# Shaping a minibinder against a Vibrio tapetis acyl-CoA synthetase

A site built largely from loops poses an awkward chemical problem. Exposed backbone groups and charges lie beside hydrophobic side chains, so a binder has to bury the greasy surface while compensating polar groups for the water they lose. The acyl-CoA synthetase of Vibrio tapetis presented such a site to a helical minibinder of 70 residues.

Target sequence, possibly a single domain of the protein: MKKLLIIAATALISSTAFASTNNLNGSTDIATDGYQTKDQAYSAGYSQVESVNKMNSQEQALKLGLVNTEIVYNSVGVDEMEVKVEEYSPERGIIAYRAIVNIDYHYSERDNG

Starting binder: ESFLTRLFKKFLRVAGNPKAITAAITSTITIIEILAASEEELSEEEKFTKIMITLFNLNEKLSDIEEAQQ

Backbone model:
Amino acid sequence: MKKLLIIAATALISSTAFASTNNLNGSTDIATDGYQTKDQAYSAGYSQVESVNKMNSQEQALKLGLVNTEIVYNSVGVDEMEVKVEEYSPERGIIAYRAIVNIDYHYSERDNG
Amino acid sequence: ESFLTRLFKKFLRVAGNPKAITAAITSTITIIEILAASEEELSEEEKFTKIMITLFNLNEKLSDIEEAQQ
Repeated sequence: MKKLLIIAATALISSTAFASTNNLNGSTDIATDGYQTKDQAYSAGYSQVESVNKMNSQEQALKLGLVNTEIVYNSVGVDEMEVKVEEYSPERGIIAYRAIVNIDYHYSERDNG
Repeated sequence: ESFLTRLFKKFLRVAGNPKAITAAITSTITIIEILAASEEELSEEEKFTKIMITLFNLNEKLSDIEEAQQ
């Protein structure tokens, strides 16, 4: 018995039904690996920004951890990203830097009452 | 409750509609094809991403059907 796909059906959905939705905003941080210099951390942070900008709405949703059956996935979008670098100590006597990418985003949810 | 469980329950609510059956079969076939891809074609991370996107698209289709049924 292989991994079983539990869902077995096919349909084409040609039109979106009009429904009540709620518009929501969120913010999250994504940390990079640690680096020896701030410049390396900033570069890693901006590489993450570039990666997110290349994603479509569903990919962005997955990156943002938006996994819920009530999310309107085509509504997900990134509004702003900011890169900051923080100093931290991964072990005694060692200093490292990592980028923190703050992502402001929006999405809609279906209102089920 | 998990995303998959909620998705399955949503499917059950609309399973009387042939469009829901078709969406689930198409999604299942797509997932089987993703899993059958060799490691050279798709890494495990790429497979996971593609499967999740497939499930997100299925959820959109089922939601549209459910909303049309009121």

All structures were predicted, and every binding outcome was computed from them rather than measured.

In the starting model, binder helix 3 ran across target Gln58, Glu59, Leu62, Val67, Tyr73 and Arg110, while helix 1 met the target loop around Thr69. Each variant was made from, and compared with, the best design so far, called the baseline.

## The loop-facing side of helix 1 and positions outside the contact surface

Given K10Y in helix 1, the first variant was expected to bind less well than the baseline. Binder Lys10 had formed a hydrogen bond to the backbone of target Thr69 and a salt bridge with Glu70, whereas tyrosine only grazed target Thr69 and Arg110. The binder shifted, and its Glu60, Ser63 and Glu67 lost their contacts with Arg110. A neutral ring was probably a poor substitute for a flexible, charged donor.

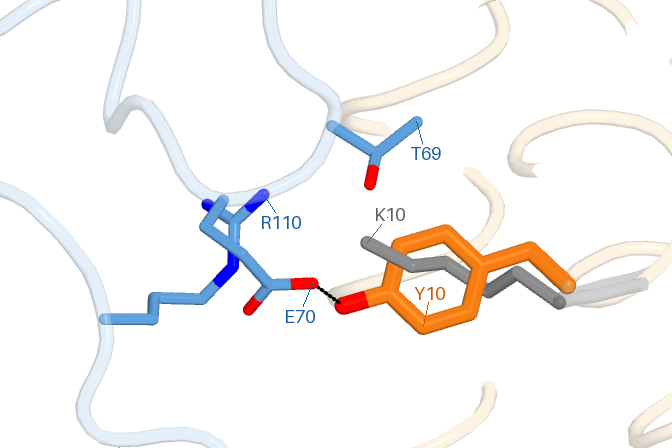
K10Y is shown with the old side chain in gray, the new one in orange, and target Thr69, Glu70 and Arg110 in blue. The close-ups each come from a single predicted structure, whose polar contacts are dashed; the text counts only contacts that most of the models share.

When L62A modified helix 3, predicted affinity fell sharply. The binder's own Leu62 had made no lasting contact with the target, yet the alanine variant could not be placed reliably. The leucine may have supported the binder's fold, since the interface contacts offered no explanation.

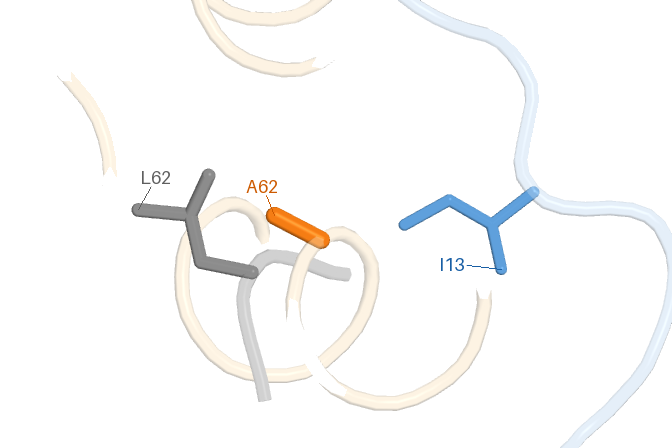
L62A is overlaid on the earlier pose, with target Ile13.

The binder carrying R6F in helix 1 underperformed the baseline in modelled binding. Binder Arg6 had rested against target Thr69, and with phenylalanine no dependable binding arrangement emerged. This polar loop edge may suit a flexible, charged chain better than a rigid hydrophobic ring.

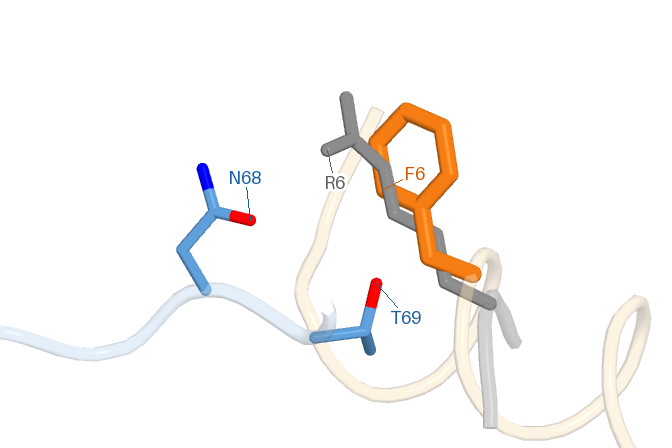
R6F appears with target Asn68 and Thr69.

With T22Q and I25A in helix 2, the variant was expected to bind about as well as the baseline. Neither position engaged the target steadily before or after, which may explain the tolerance despite a shift in pose. The mutations were not kept.

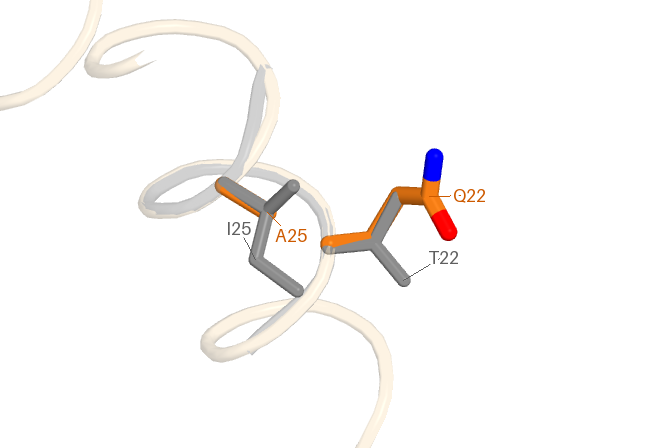
T22Q and I25A are shown, with no target residue near enough to draw.

## The polar end of helix 3 and the surrounding scaffold

The mutation E60L in helix 3 caused a large drop in computed affinity. Binder Glu60 had lain against target Tyr73, hydrogen-bonded to its backbone and formed a salt bridge with Arg110. The leucine variant had no reliable pose. Although similar in size, leucine has neither a charge nor a side-chain acceptor, so the lost carboxylate was the likely cause.

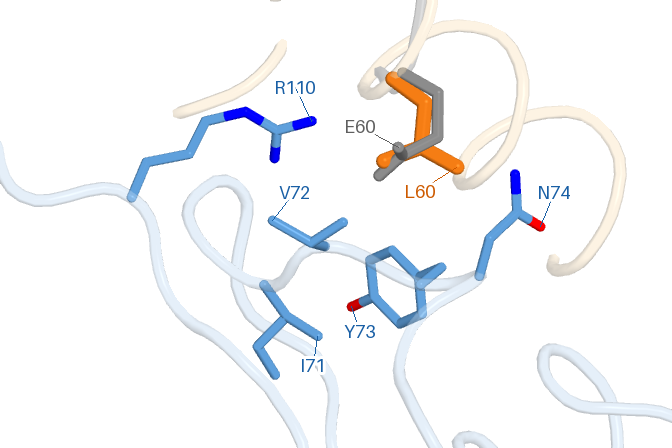
E60L is overlaid on the earlier pose, with target Ile71, Val72, Tyr73, Asn74 and Arg110.

A binder bearing L7I in helix 1 and A24F in helix 2 was predicted to bind more weakly than the baseline. Position 7 only brushed target Thr69 with either side chain, and position 24 had no steady partner. The pose moved, bringing binder Met52 against target Val67. These contacts did not explain the loss, and neither mutation could be singled out.

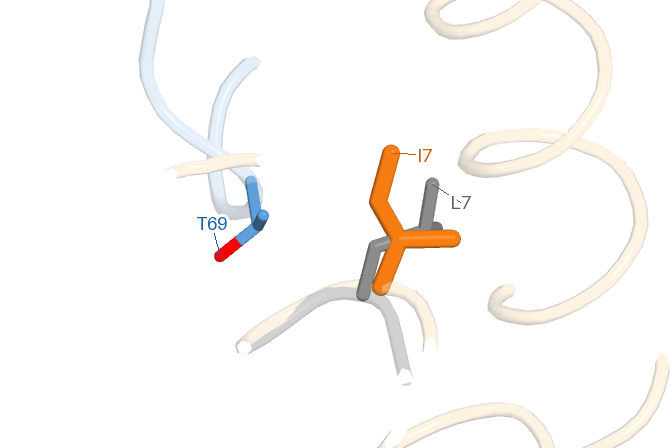
L7I is drawn beside target Thr69.

Given L35E in helix 2, binding was expected to fall far short of the baseline. Binder Leu35 had no persistent target contact, but the variant could not be positioned with confidence. A charge in place of a hydrophobic side chain may have disturbed packing between the binder's helices.

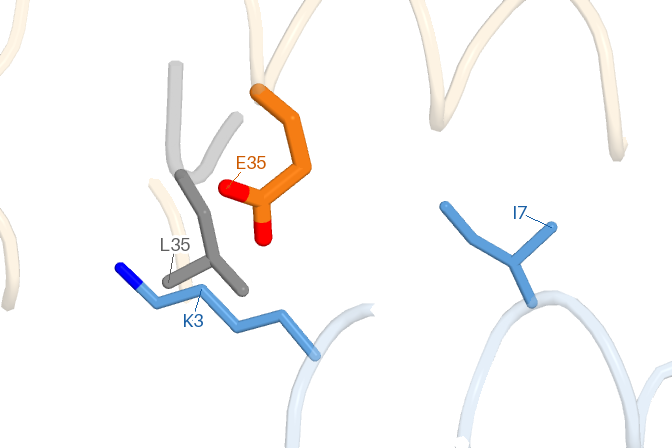
L35E appears with target Lys3 and Ile7.

When A24V and I25V modified helix 2, predicted affinity held roughly steady. The pose shifted, but both positions remained without stable target contacts. These modest hydrophobic exchanges seemed tolerable and were not carried forward.

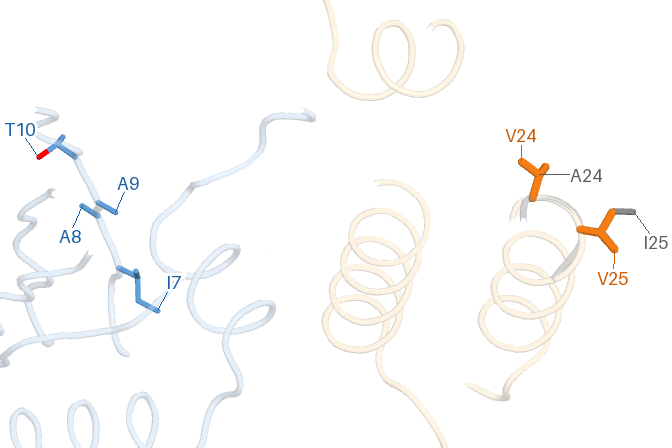
A24V and I25V are shown with target Ile7, Ala8, Ala9 and Thr10.

The binder carrying D64E in helix 3 roughly matched the baseline in computed binding. Binder Asp64 had touched target Ile13, while the longer glutamate found no regular partner. In the shifted pose, binder Lys10 also approached the like charge of target Arg110. Neither change appeared costly, and Asp64 stayed.

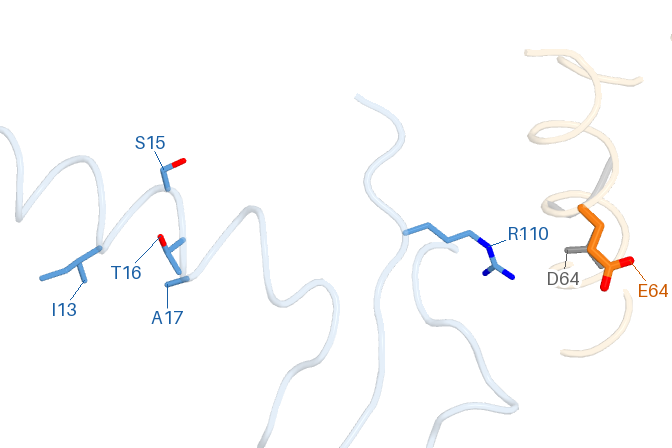
D64E is drawn with target Ile13, Ser15, Thr16, Ala17 and Arg110.

With F8Y in helix 1, the variant was expected to bind about equally to the baseline. Neither ring contacted the target consistently, so the added hydroxyl apparently had little to offer. The pose again shifted to put binder Lys10 near target Arg110, and the starting design remained the baseline.

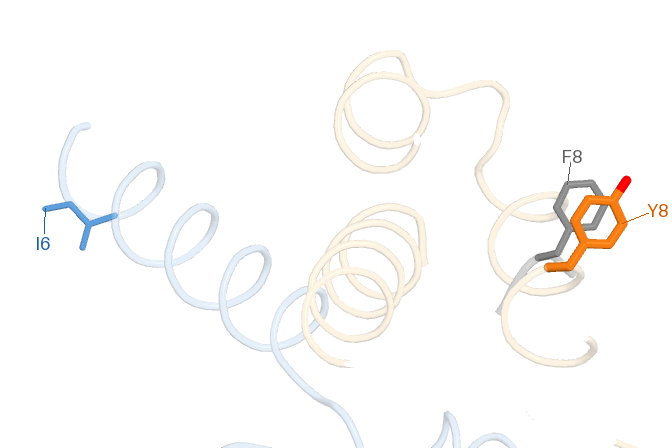
F8Y appears with target Ile6.

## The middle of helix 3 and its neighbours

The binder was next modified by R6K in helix 1 and I53L in helix 3, and its predicted affinity rose. Binder Lys6 preserved the contact with target Thr69. Leu53 met target Gln58 and Glu59, as isoleucine had, and also reached Leu62. The pose shifted, costing binder Asn57 its hydrogen bond to target Gln58 and bringing binder Lys10 near target Arg110.

Leucine branches farther from the backbone than isoleucine, which may have improved hydrophobic packing, but the gain could be credited only to the pair. Both mutations entered the baseline.

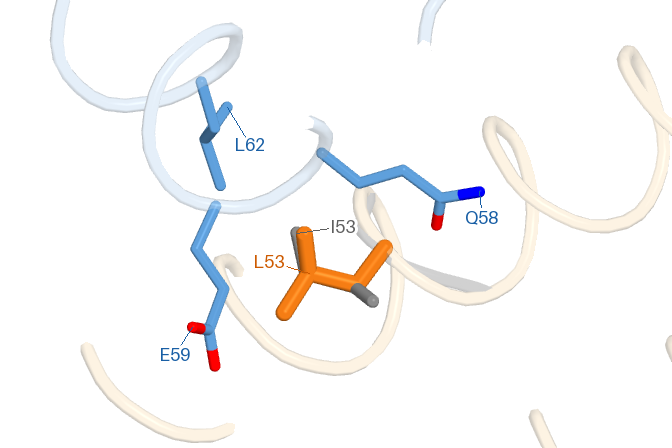
I53L is shown with target Gln58, Glu59 and Leu62.

A binder carrying F56D in helix 3 greatly underperformed this new baseline in modelled binding. Binder Phe56 had nestled among target Gln58, Ala61, Leu62, Val67 and Tyr73. In a different pose, aspartate touched target Val72, hydrogen-bonded to the Tyr73 backbone, bonded through its own backbone to Asn74 and paired with Arg110. These largely polar contacts apparently could not repay the loss of a ring covering the hydrophobic patch.

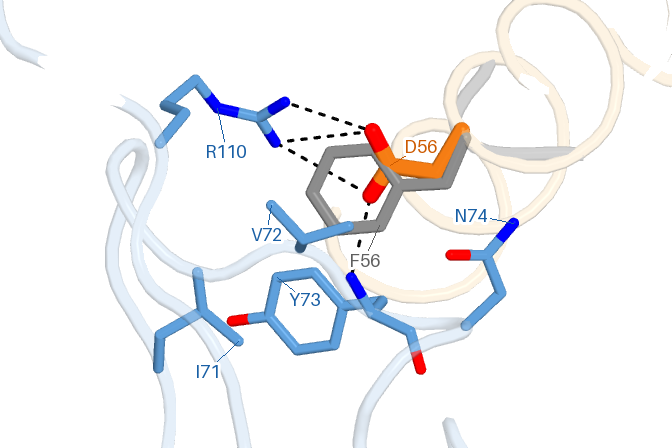
F56D is drawn with target Ile71, Val72, Tyr73, Asn74 and Arg110, the old binder overlaid on the new pose.

Given L53V, the variant was expected to bind about as well as the baseline. The shorter valine kept target Gln58 and Glu59 but lost Leu62, while a shift brought binder Glu60 against target Val72. Reaching Leu62 from position 53 thus seemed dispensable, a further reason for caution in explaining the earlier gain. Leu53 was retained.

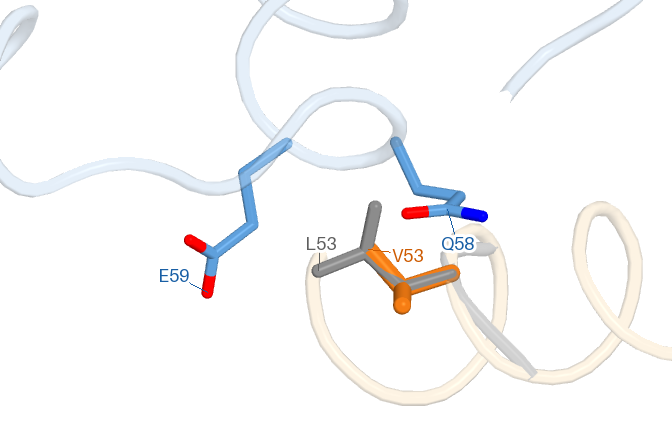
L53V appears with target Gln58 and Glu59.

When E60D shortened an acidic side chain on helix 3, computed affinity increased. Like glutamate, binder Asp60 lay against target Tyr73 and hydrogen-bonded to its backbone, but it also bonded to the backbone and side chain of Asn74. Binder Asn59 gained a hydrogen bond to the backbone of target Ile71, and binder Asp64 formed a salt bridge with target Arg110. Binder Lys10 no longer crowded that arginine, while Phe56 lost contact with target Gln58.

The shorter chain probably placed its carboxylate at a better distance from the target's hydrogen-bond donors. E60D joined the baseline.

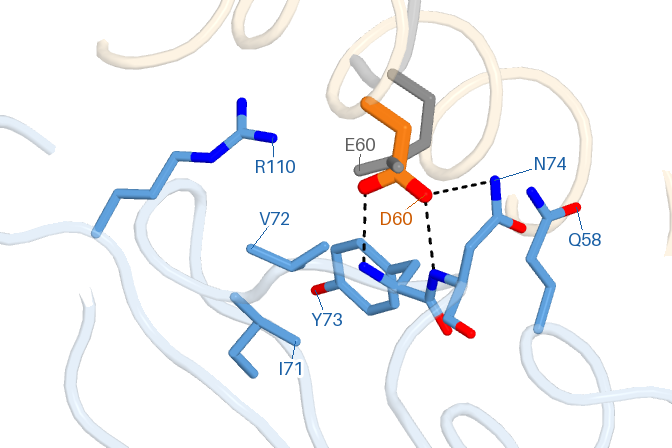
E60D is shown with target Gln58, Ile71, Val72, Tyr73, Asn74 and Arg110.

The binder bearing F56W fell far behind the updated baseline in predicted binding. Tryptophan kept target Ala61, Val67 and Tyr73, added Gln58 and Ile71, and hydrogen-bonded to the Ile71 backbone, but it lost Leu62. As the pose shifted, binder Asn57 reached target Tyr73 and binder Asp60 paired with target Arg110. However, binder Met52, Leu53 and Asn59 lost their respective contacts with target Leu62, Glu59 and Ile71. The larger ring may have made room for itself by displacing its neighbours.

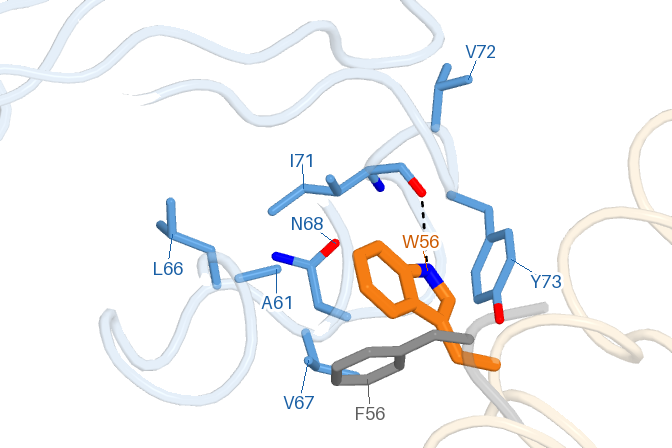
F56W is drawn with target Ala61, Leu66, Val67, Asn68, Ile71, Val72 and Tyr73.

With K10Q in helix 1 and F56L in helix 3, the variant was expected to bind much more weakly than the baseline. Binder Lys10 had hydrogen-bonded to the backbones of target Thr69 and Gly113, and Phe56 had covered target Ala61, Leu62, Val67 and Tyr73. No trustworthy pose emerged after the change. Losing the charge, the aromatic surface or both could have been responsible.

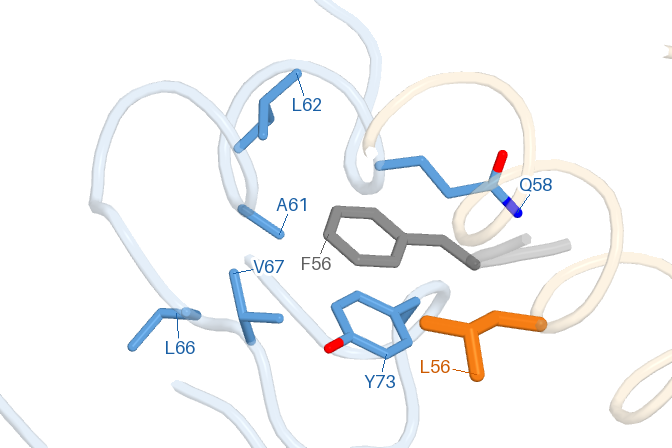
F56L is overlaid on the earlier pose, with target Gln58, Ala61, Leu62, Leu66, Val67 and Tyr73.

## The interface as a whole

The best design carried R6K, I53L and E60D. It had a confidently modelled interface and was predicted to bind far better than the start.

Final binder: ESFLTKLFKKFLRVAGNPKAITAAITSTITIIEILAASEEELSEEEKFTKIMLTLFNLNDKLSDIEEAQQ

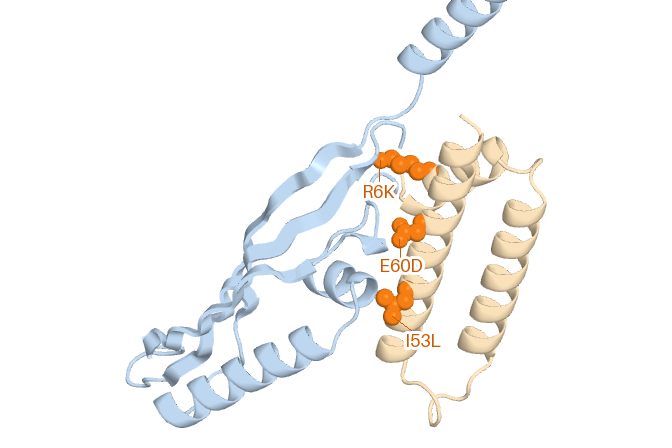
The final complex is shown with the target in pale blue, the binder in pale orange and the side chains that differ from the start as orange spheres.

The predictions favored a hydrophobic centre flanked by well-placed polar groups. At binder position 56, phenylalanine best suited the patch formed by target Ala61, Leu62, Val67 and Tyr73. Binder Thr49, Met52 and Leu53 also covered target Leu62, although valine served about equally at 53. Position 60 favored a carboxylate, preferably aspartate, facing target Tyr73 and Asn74. Nearby, binder Asn59 bonded to the target's loop backbone, and binder Asp64 and Glu67 complemented target Arg110.

On helix 1, where Phe3 lay along the target loop, the models favored flexible, positively charged residues over aromatic ones at positions 6 and 10. They disfavored aspartate or tryptophan at 56, leucine at 60, and the pairs K10Q with F56L and L7I with A24F. They also favored keeping binder Leu35 and Leu62, which made no steady target contact but may have held the binding helices in place.